Student: The target is the PTS lactose/cellobiose transporter subunit IIA from Eubacteriales: MDTNQELIVMELVVNAGEGRSFAMEALKAARTGDFEKAGQLVKQSEQAIQNAHRSQIDIISKEAGGEPFPMSLLMVHAQDHVMTAMTVLELAKEMIQMYQMIQKKGE

The starting nanobody, numbered sequentially along its chain, is: QVQLQESGGGLVQAGGSLRLSCAASGSISNIEDMGWYRQAPGKQREFVAISIFGIYAYAGSVKGRFTISRDNAKNTVYLQMNSLEPEDTAVYYCNVEDGFYQYWGQGTQVTVSA

Predicted complex (target, then binder):
């Protein structure tokens, strides 16, 4: 794996990890009733995951152009970050709605 | 909640060495990834080195010069930087992940003069 490929893979890891972290922070904000902050953190999570998706597109474009990207444990780890981040974000959105419903019923 | 304390930055002449450290404290029962990124003025943040479950990976530009190590008992990651070049000048950030949350240090300045 050359230097450029390692940088792309690690940007994928970092951006997906940020997205996952922001989604978890959004849940914490919603749990304490701060839905405005929760919404802001969901948006930050979405942006970070979108940034990770751009890194994946770079990898795919190089493979389509005839430069195969080697499979490695580092790349597998990066894909795990992306998939778990996407899953956590979607679950966090659902759970935030549940907190909103609970607050409304208590009013 | 994980809190990070970075140290070891400074000013050094080309060819010199520095050792960075980053200690994680707090609720740290399942820390997975610990590593280092750097950002030079006007540039994007870039990967330097990472420890994933005790397996180490390096950016090509630092291989052979930088060595990451991890003390699991102290939840501390180190970056030994040898044969420093002016191009290594940047703010170095510790990055720690526990599978759900990502934590960043406040950064430590490394300046390598010609």
């Amino acid at each position: 794996m050359d230097t450029n490929q390692e940088l792309i893979v690690m940007e994928l890891v970092v951006n997906a990890g940020e997205g996952r972290s922001f989604a978890m922070e959004a849940l914490k904000a919603a749990r304490t009733g701060d839905f405005e902050k929760a919404g802001q953190l969901v948006k930050q999570s979405e942006q970070a995951i979108q940034n990770a998706h751009r890194s994946q597109i770079d990898i795919i474009s190089k493979e389509a152009g005839g430069e195969p990207f080697p499979m490695s444990l580092l790349m597998v780890h990066a894909q795990d970050h992306v998939m778990t981040a996407m899953t956590v974000l979607e679950l966090a959105k659902e759970m935030i709605q549940m907190y909103q419903m609970i607050q409304k019923k208590g009013e | 909640q994980v809190q990070l304390q970075e140290s070891g930055g400074g000013l050094v002449q080309a060819g010199g060495s520095l050792r960075l450290s980053c200690a994680a404290s707090g609720s740290i029962s399942n820390i997975e990834d610990m590593g280092w990124y750097r950002q030079a003025p006007g540039k994007q943040r870039e990967f330097v080195a990472i420890s994933i479950f005790g397996i180490y990976a390096y950016a090509g530009s630092v291989k052979g010069r930088f060595t990451i190590s991890r003390d699991n008992a102290k939840n501390t990651v180190y970056l030994q930087m040898n044969s420093l070049e002016p191009e290594d000048t940047a703010v170095y950030y510790c990055n720690v992940e526990d599978g759900f949350y990502q934590y960043w240090g406040q950064g430590t300045q490394v300046t390598v003069s010609a």

Tutor: The structures and effects described here are predicted rather than measured, and real binding may differ.

Student: What does Y58R/E97Y do? The binder's Tyr58 grazes the target's Glu6, while Glu97 in CDR3 forms a salt bridge with Arg20 and a hydrogen bond to His81.

Tutor: Predicted affinity decreases sharply, and the nanobody cannot be placed reliably. Tyrosine may crowd the space beside the target's Arg20, though either mutation could be responsible.

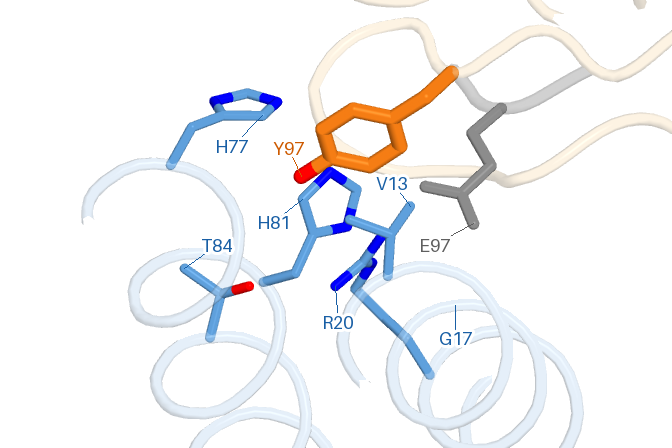
E97Y near the target's Arg20 and His81, with the old side chain gray, the new one orange and target residues blue. Dashes in these pictures mark polar contacts in a single prediction; the text follows the consensus of the predictions, so the two can differ.

Student: How about D33N/I50N/Y101S? The binder's Asp33 hydrogen-bonds to the target's His77, Ile50 rests on Met10, and Tyr101 lies across Met24, Glu25 and Lys28.

Tutor: This is predicted to weaken binding and leaves the pose uncertain. Smaller or more polar side chains at 50 and 101 probably cover the two target methionines poorly.

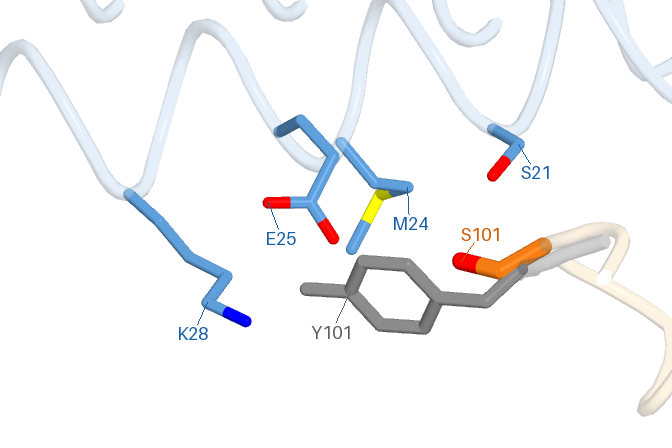
Y101S, laid onto the incumbent's pose, beside the target's Met24, Glu25 and Lys28.

Student: And Y101N/Q102N? Besides Tyr101, it replaces CDR3's Gln102, which lies against the target's Gly17 and Glu18, hydrogen-bonds to the Val14 backbone, and bonds to Ser21 through its own backbone.

Tutor: That is expected to hurt badly, and no dependable pose emerges. Asparagine is shorter than both originals, so it may fail to reach the target's helix.

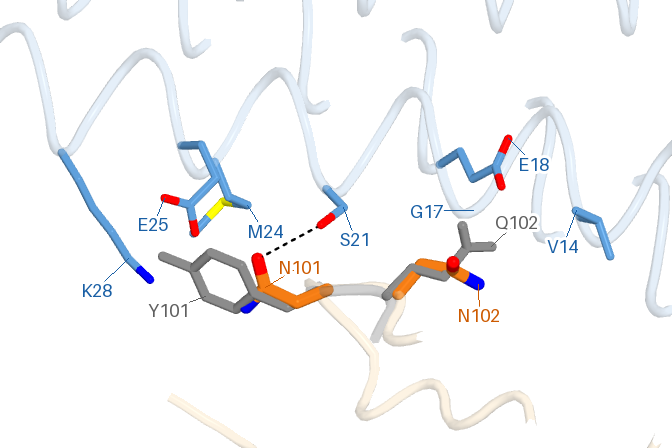
Y101N/Q102N with the target's Val14, Gly17, Glu18 and Met24.

Student: What about I50D/Y58E/Q102W? The binder's Ile50 covers the target's Met10, Tyr58 skims Glu6, and Gln102 sits over Gly17.

Tutor: A large decrease in affinity is predicted, with the placement unresolved. A charge against the target's Met10 could be costly, and tryptophan may be too bulky over Gly17.

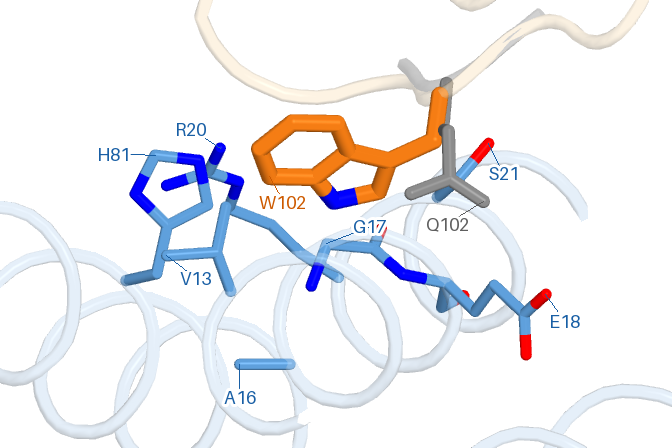
Q102W, laid onto the incumbent's pose, near the target's Gly17, Glu18 and Ser21.

Student: Take I52N/Y58M/G99L. Alongside Tyr58, it changes the binder's Ile52, which leans on the target's His77, and Gly99, whose backbone hydrogen-bonds to Arg20.

Tutor: The design is predicted to weaken binding, and its pose is doubtful. Losing the nonpolar contact with the target's His77 is one possible cause.

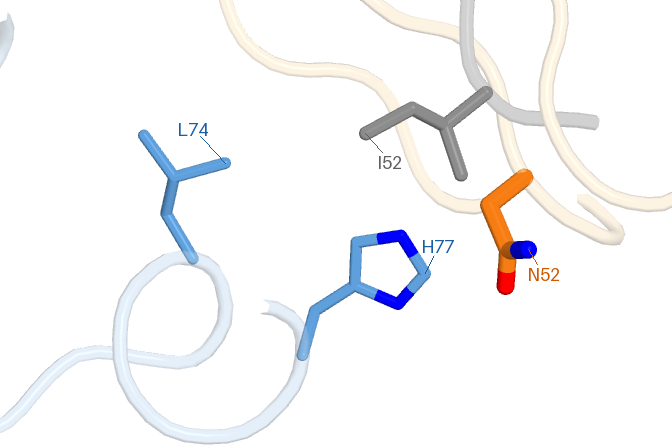
I52N beside the target's Leu74 and His77.

Student: E97M/G99Y changes both CDR3 residues that bond to the target's Arg20, one by a salt bridge and one through the backbone. What happens?

Tutor: Predicted affinity is about unchanged, so the starting design remains the incumbent. Met97 meets the target's Val13, and Tyr99 keeps the backbone bond. The binder's Asp33 gains a hydrogen bond to His81, while Phe100 reaches Val88 but loses its bond to Ser21. The salt bridge appears replaceable, perhaps because new contacts compensate.

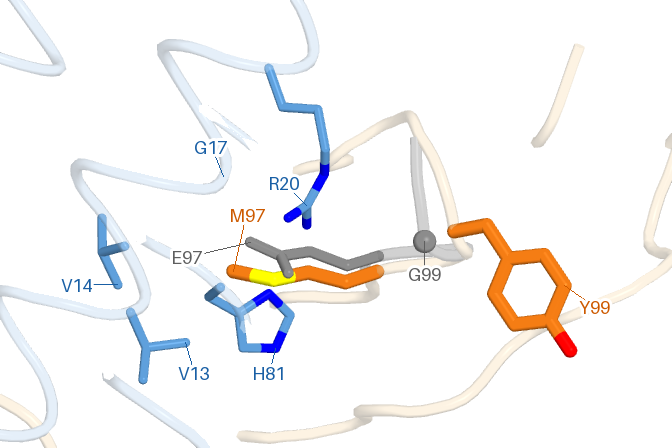
E97M/G99Y among the target's Val13, Arg20 and His81.

Student: And Y58R/F100L/Y101D? Besides Tyr58, it changes two CDR3 rings resting on the target's Met24. The first, Phe100, also makes a backbone-to-backbone hydrogen bond with Ser21.

Tutor: It is expected to hurt, and the complex cannot be modelled with confidence. Removing both rings may uncover the target's Met24, and Asp101 could repel its Glu25.

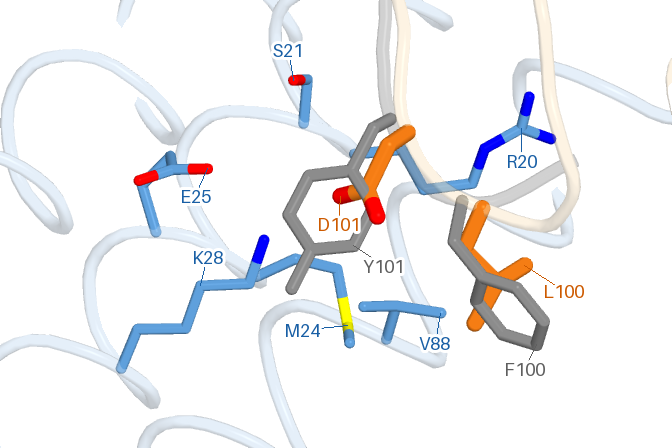
F100L/Y101D near the target's Ser21, Met24 and Glu25.

Student: What of D33N/G99R/Y101W? The old binder residues engage the target's His77, Arg20 and the patch around Met24, respectively.

Tutor: Little change in binding is predicted, and the incumbent stays. Asn33 loses the bond to the target's His77, and Arg99 only brushes Arg20. However, Trp101 still covers Met24 and Glu25, and the binder's Phe53 takes over on His77 as Ile52 shifts to Val13 and Leu74. Another broad ring seems acceptable at 101.

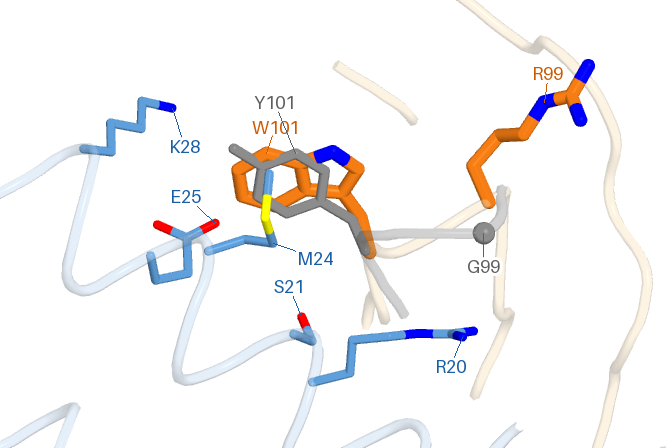
G99R and Y101W with the target's Arg20, Met24 and Glu25.

Student: How does I52R/E97R fare? The binder's Ile52 touches the target's His77, and Glu97 pairs with Arg20 and His81.

Tutor: Predicted affinity decreases steeply, without a trustworthy pose. Both arginines would face histidine or arginine on the target, so crowding and charge repulsion are plausible.

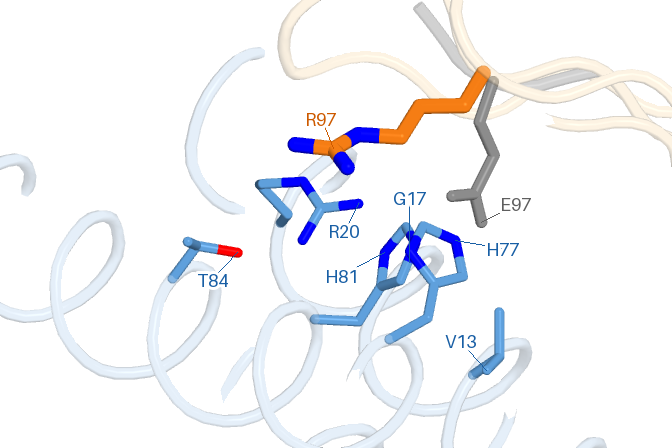
E97R near the target's Arg20, His77 and His81.

Student: Consider D33G/I50T/Y101I, at the binder's contacts with the target's His77, Met10 and Met24.

Tutor: This is predicted to weaken binding greatly, and the docking is unclear. All three side chains shrink, probably thinning the interface in several places. Isoleucine is hydrophobic but lacks a ring's flat face.

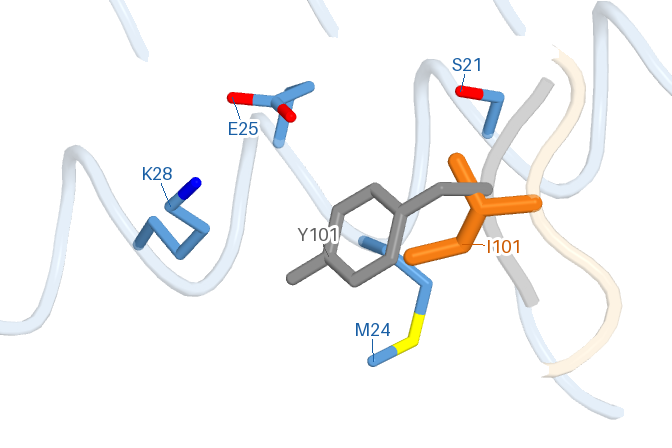
Y101I, laid onto the incumbent's pose, beside the target's Met24, Glu25 and Lys28.

Student: And D33I/Y101G? Again, the binder's Asp33 bonds to the target's His77, and Tyr101 spans Met24 to Lys28.

Tutor: Expect it to hurt severely, with no clear placement on the target. Isoleucine cannot make that hydrogen bond, and glycine has no side chain to cover the patch. Every design lacking a ring at 101 has lost ground, though each carried other mutations too.

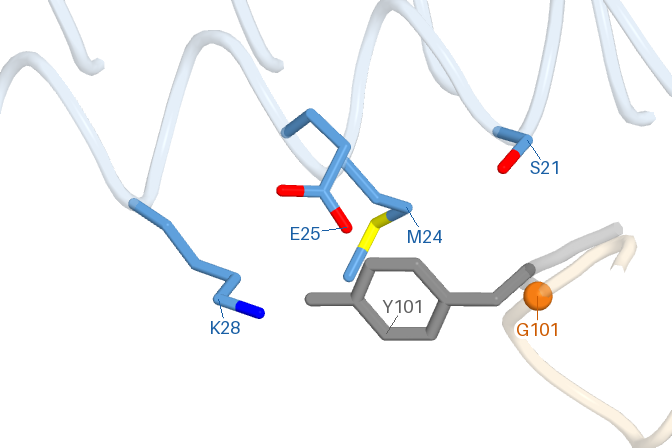
Y101G, laid onto the incumbent's pose, near the target's Ser21, Met24 and Lys28.

Student: What about I55F/Y56T in CDR2? Neither original residue touches the target consistently.

Tutor: The pair is predicted to strengthen binding and becomes the incumbent. Phe55 reaches the target's Leu73, while Thr56 stays clear. The binder's Phe100 also settles against Arg20 and Val88, although Gly99 loses its bond to Arg20. Extra hydrophobic contact may explain the gain, but the two mutations are not separated.

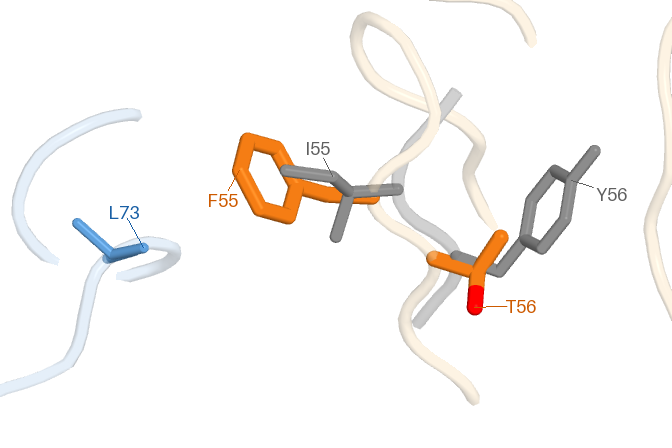
I55F/Y56T with the target's Leu73.

Student: On that incumbent, what does S29F/A57Y/Q102M do? Ser29 in CDR1 makes no lasting contact, Ala57 in CDR2 touches the target's Leu74, and Gln102 lies along Gly17 and Glu18, bonding to Val14 and Ser21.

Tutor: Predicted affinity decreases, so it is dropped. Phe29 finds no steady partner, Tyr57 stays on the target's Leu74, and Met102 keeps glutamine's contacts except the Val14 bond. The binder's Gly99 regains its Arg20 bond, but Phe100 leaves Arg20 and Val88, and Trp104 leaves Val14. That lost packing may matter.

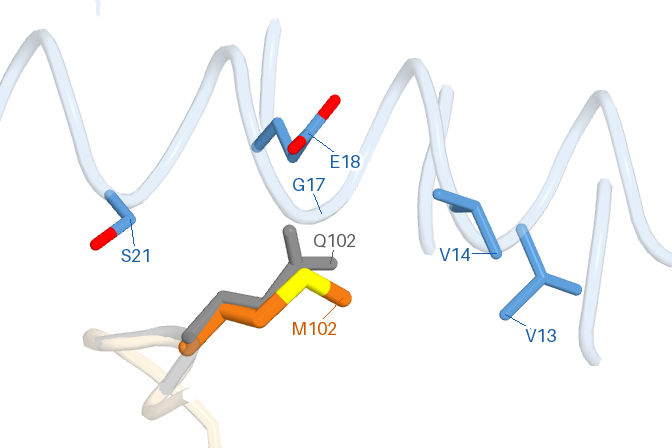
Q102M beside the target's Val14, Gly17, Glu18 and Ser21.

Student: Then S29T/A57Y/Q102M, replacing the same three binder residues with their same contacts?

Tutor: This one is expected to help, and it takes over as incumbent. Tyr57 and Met102 sit as they did in the previous design, and the binder's Phe100 and Trp104 keep their contacts, though Phe47 loses the target's Leu7. The two designs differ only at 29, where neither residue steadily touches the target, so direct contacts don't explain the difference. An effect on CDR1's shape is possible.

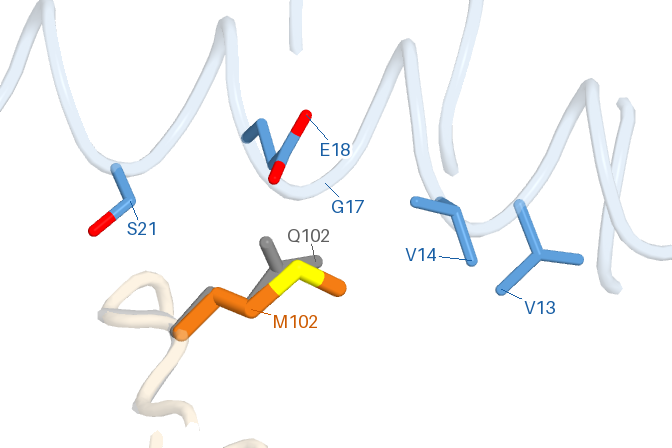
Q102M near the target's Gly17, Glu18 and Ser21.

Student: How about N30S/Y58D/F100Y? The binder's Asn30 has no steady contact, Tyr58 grazes the target's Glu6, and Phe100 lies against Arg20, Met24 and Val88, with a backbone bond to Ser21.

Tutor: Predicted affinity increases, making this the incumbent. Tyr100 keeps those contacts and adds the target's Thr84, while Ser30 stays clear and Asp58 only skims Glu6. The binder's Arg45 gains a salt bridge to Glu11, and the Gly60 backbone bonds to Glu6. Tyrosine's hydroxyl may suit this partly polar site, though the other mutations could contribute.

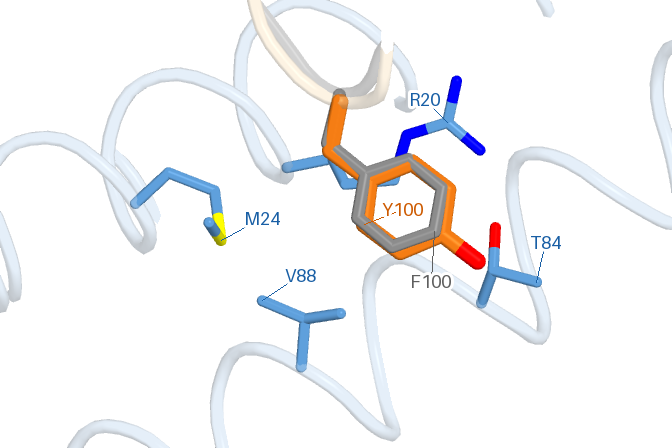
F100Y among the target's Arg20, Met24, Thr84 and Val88.

Student: And Y57A/Y100F/M102Q? The binder's Tyr57 now hydrogen-bonds to the target's Glu6 and rests on Leu74, Tyr100 reaches Thr84, and Met102 covers Gly17 and Glu18.

Tutor: Restoring these starting residues is predicted to weaken binding substantially. Ala57 hardly reaches the target's Glu6, Phe100 loses Thr84, and Gln102 does not recover its Val14 bond. The bonds from the binder's Arg45 to Glu11 and Gly60 to Glu6 also vanish. The three replaced residues seem valuable as a set, although their shares are unknown.

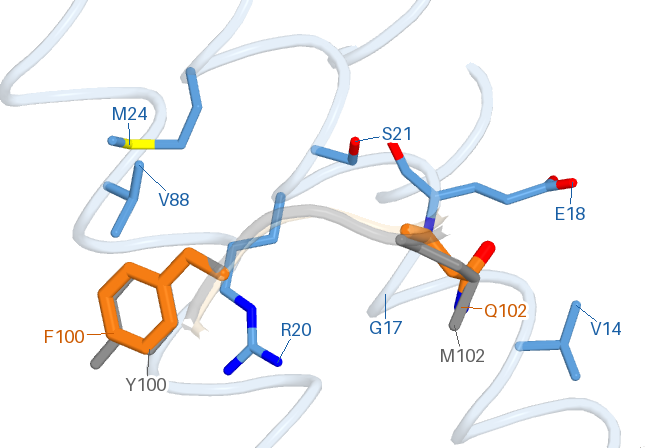
Y100F/M102Q with the target's Gly17, Glu18, Arg20 and Met24.

Student: Which design is best overall?

Tutor: The incumbent carrying S29T/N30S/I55F/Y56T/A57Y/Y58D/F100Y/Q102M has a confidently modelled interface and far higher predicted affinity than the start. Its sequence is: QVQLQESGGGLVQAGGSLRLSCAASGSITSIEDMGWYRQAPGKQREFVAISIFGFTYDAGSVKGRFTISRDNAKNTVYLQMNSLEPEDTAVYYCNVEDGYYMYWGQGTQVTVSA

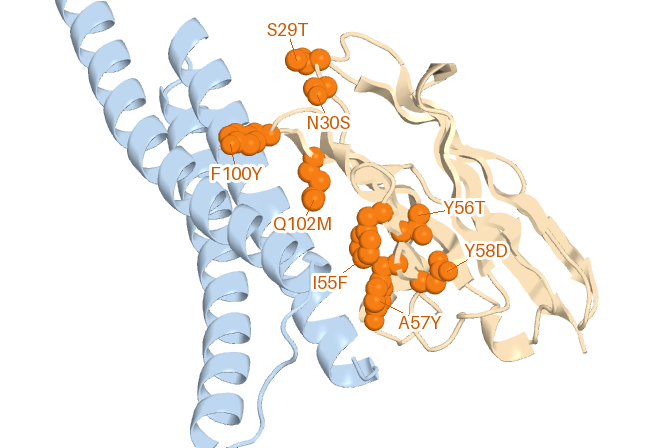
The final complex, with the target pale blue, the binder pale orange and side chains that differ from the start as orange spheres.

Student: So what does this target want from a binder?

Tutor: The predictions favor broad coverage of its helices. In CDR3, that means aromatic rings at 100 and 101 around the target's Met24, with Tyr100 reaching Thr84 and Val88, and a slender residue such as Met102 over Gly17 and Glu18. In CDR2, they favor Ile50 on the target's Met10, Ile52 on His77, and Tyr57 spanning Glu6 and Leu74.

The framework contributes too: Tyr37 and Trp104 cover the target's Val14, Phe47 covers Met10, and Arg45 pairs with Glu11 and Glu18. The binder's Asp33 and Glu97 suit the target's His77, Arg20 and His81, though asparagine and methionine, respectively, appear tolerable.

The predictions argue against losing the ring at 101, polar residues at 50 or 52, arginine or tyrosine at 97, and phenylalanine at 29. Only that last warning comes from designs differing at a single position, so the others are less certain.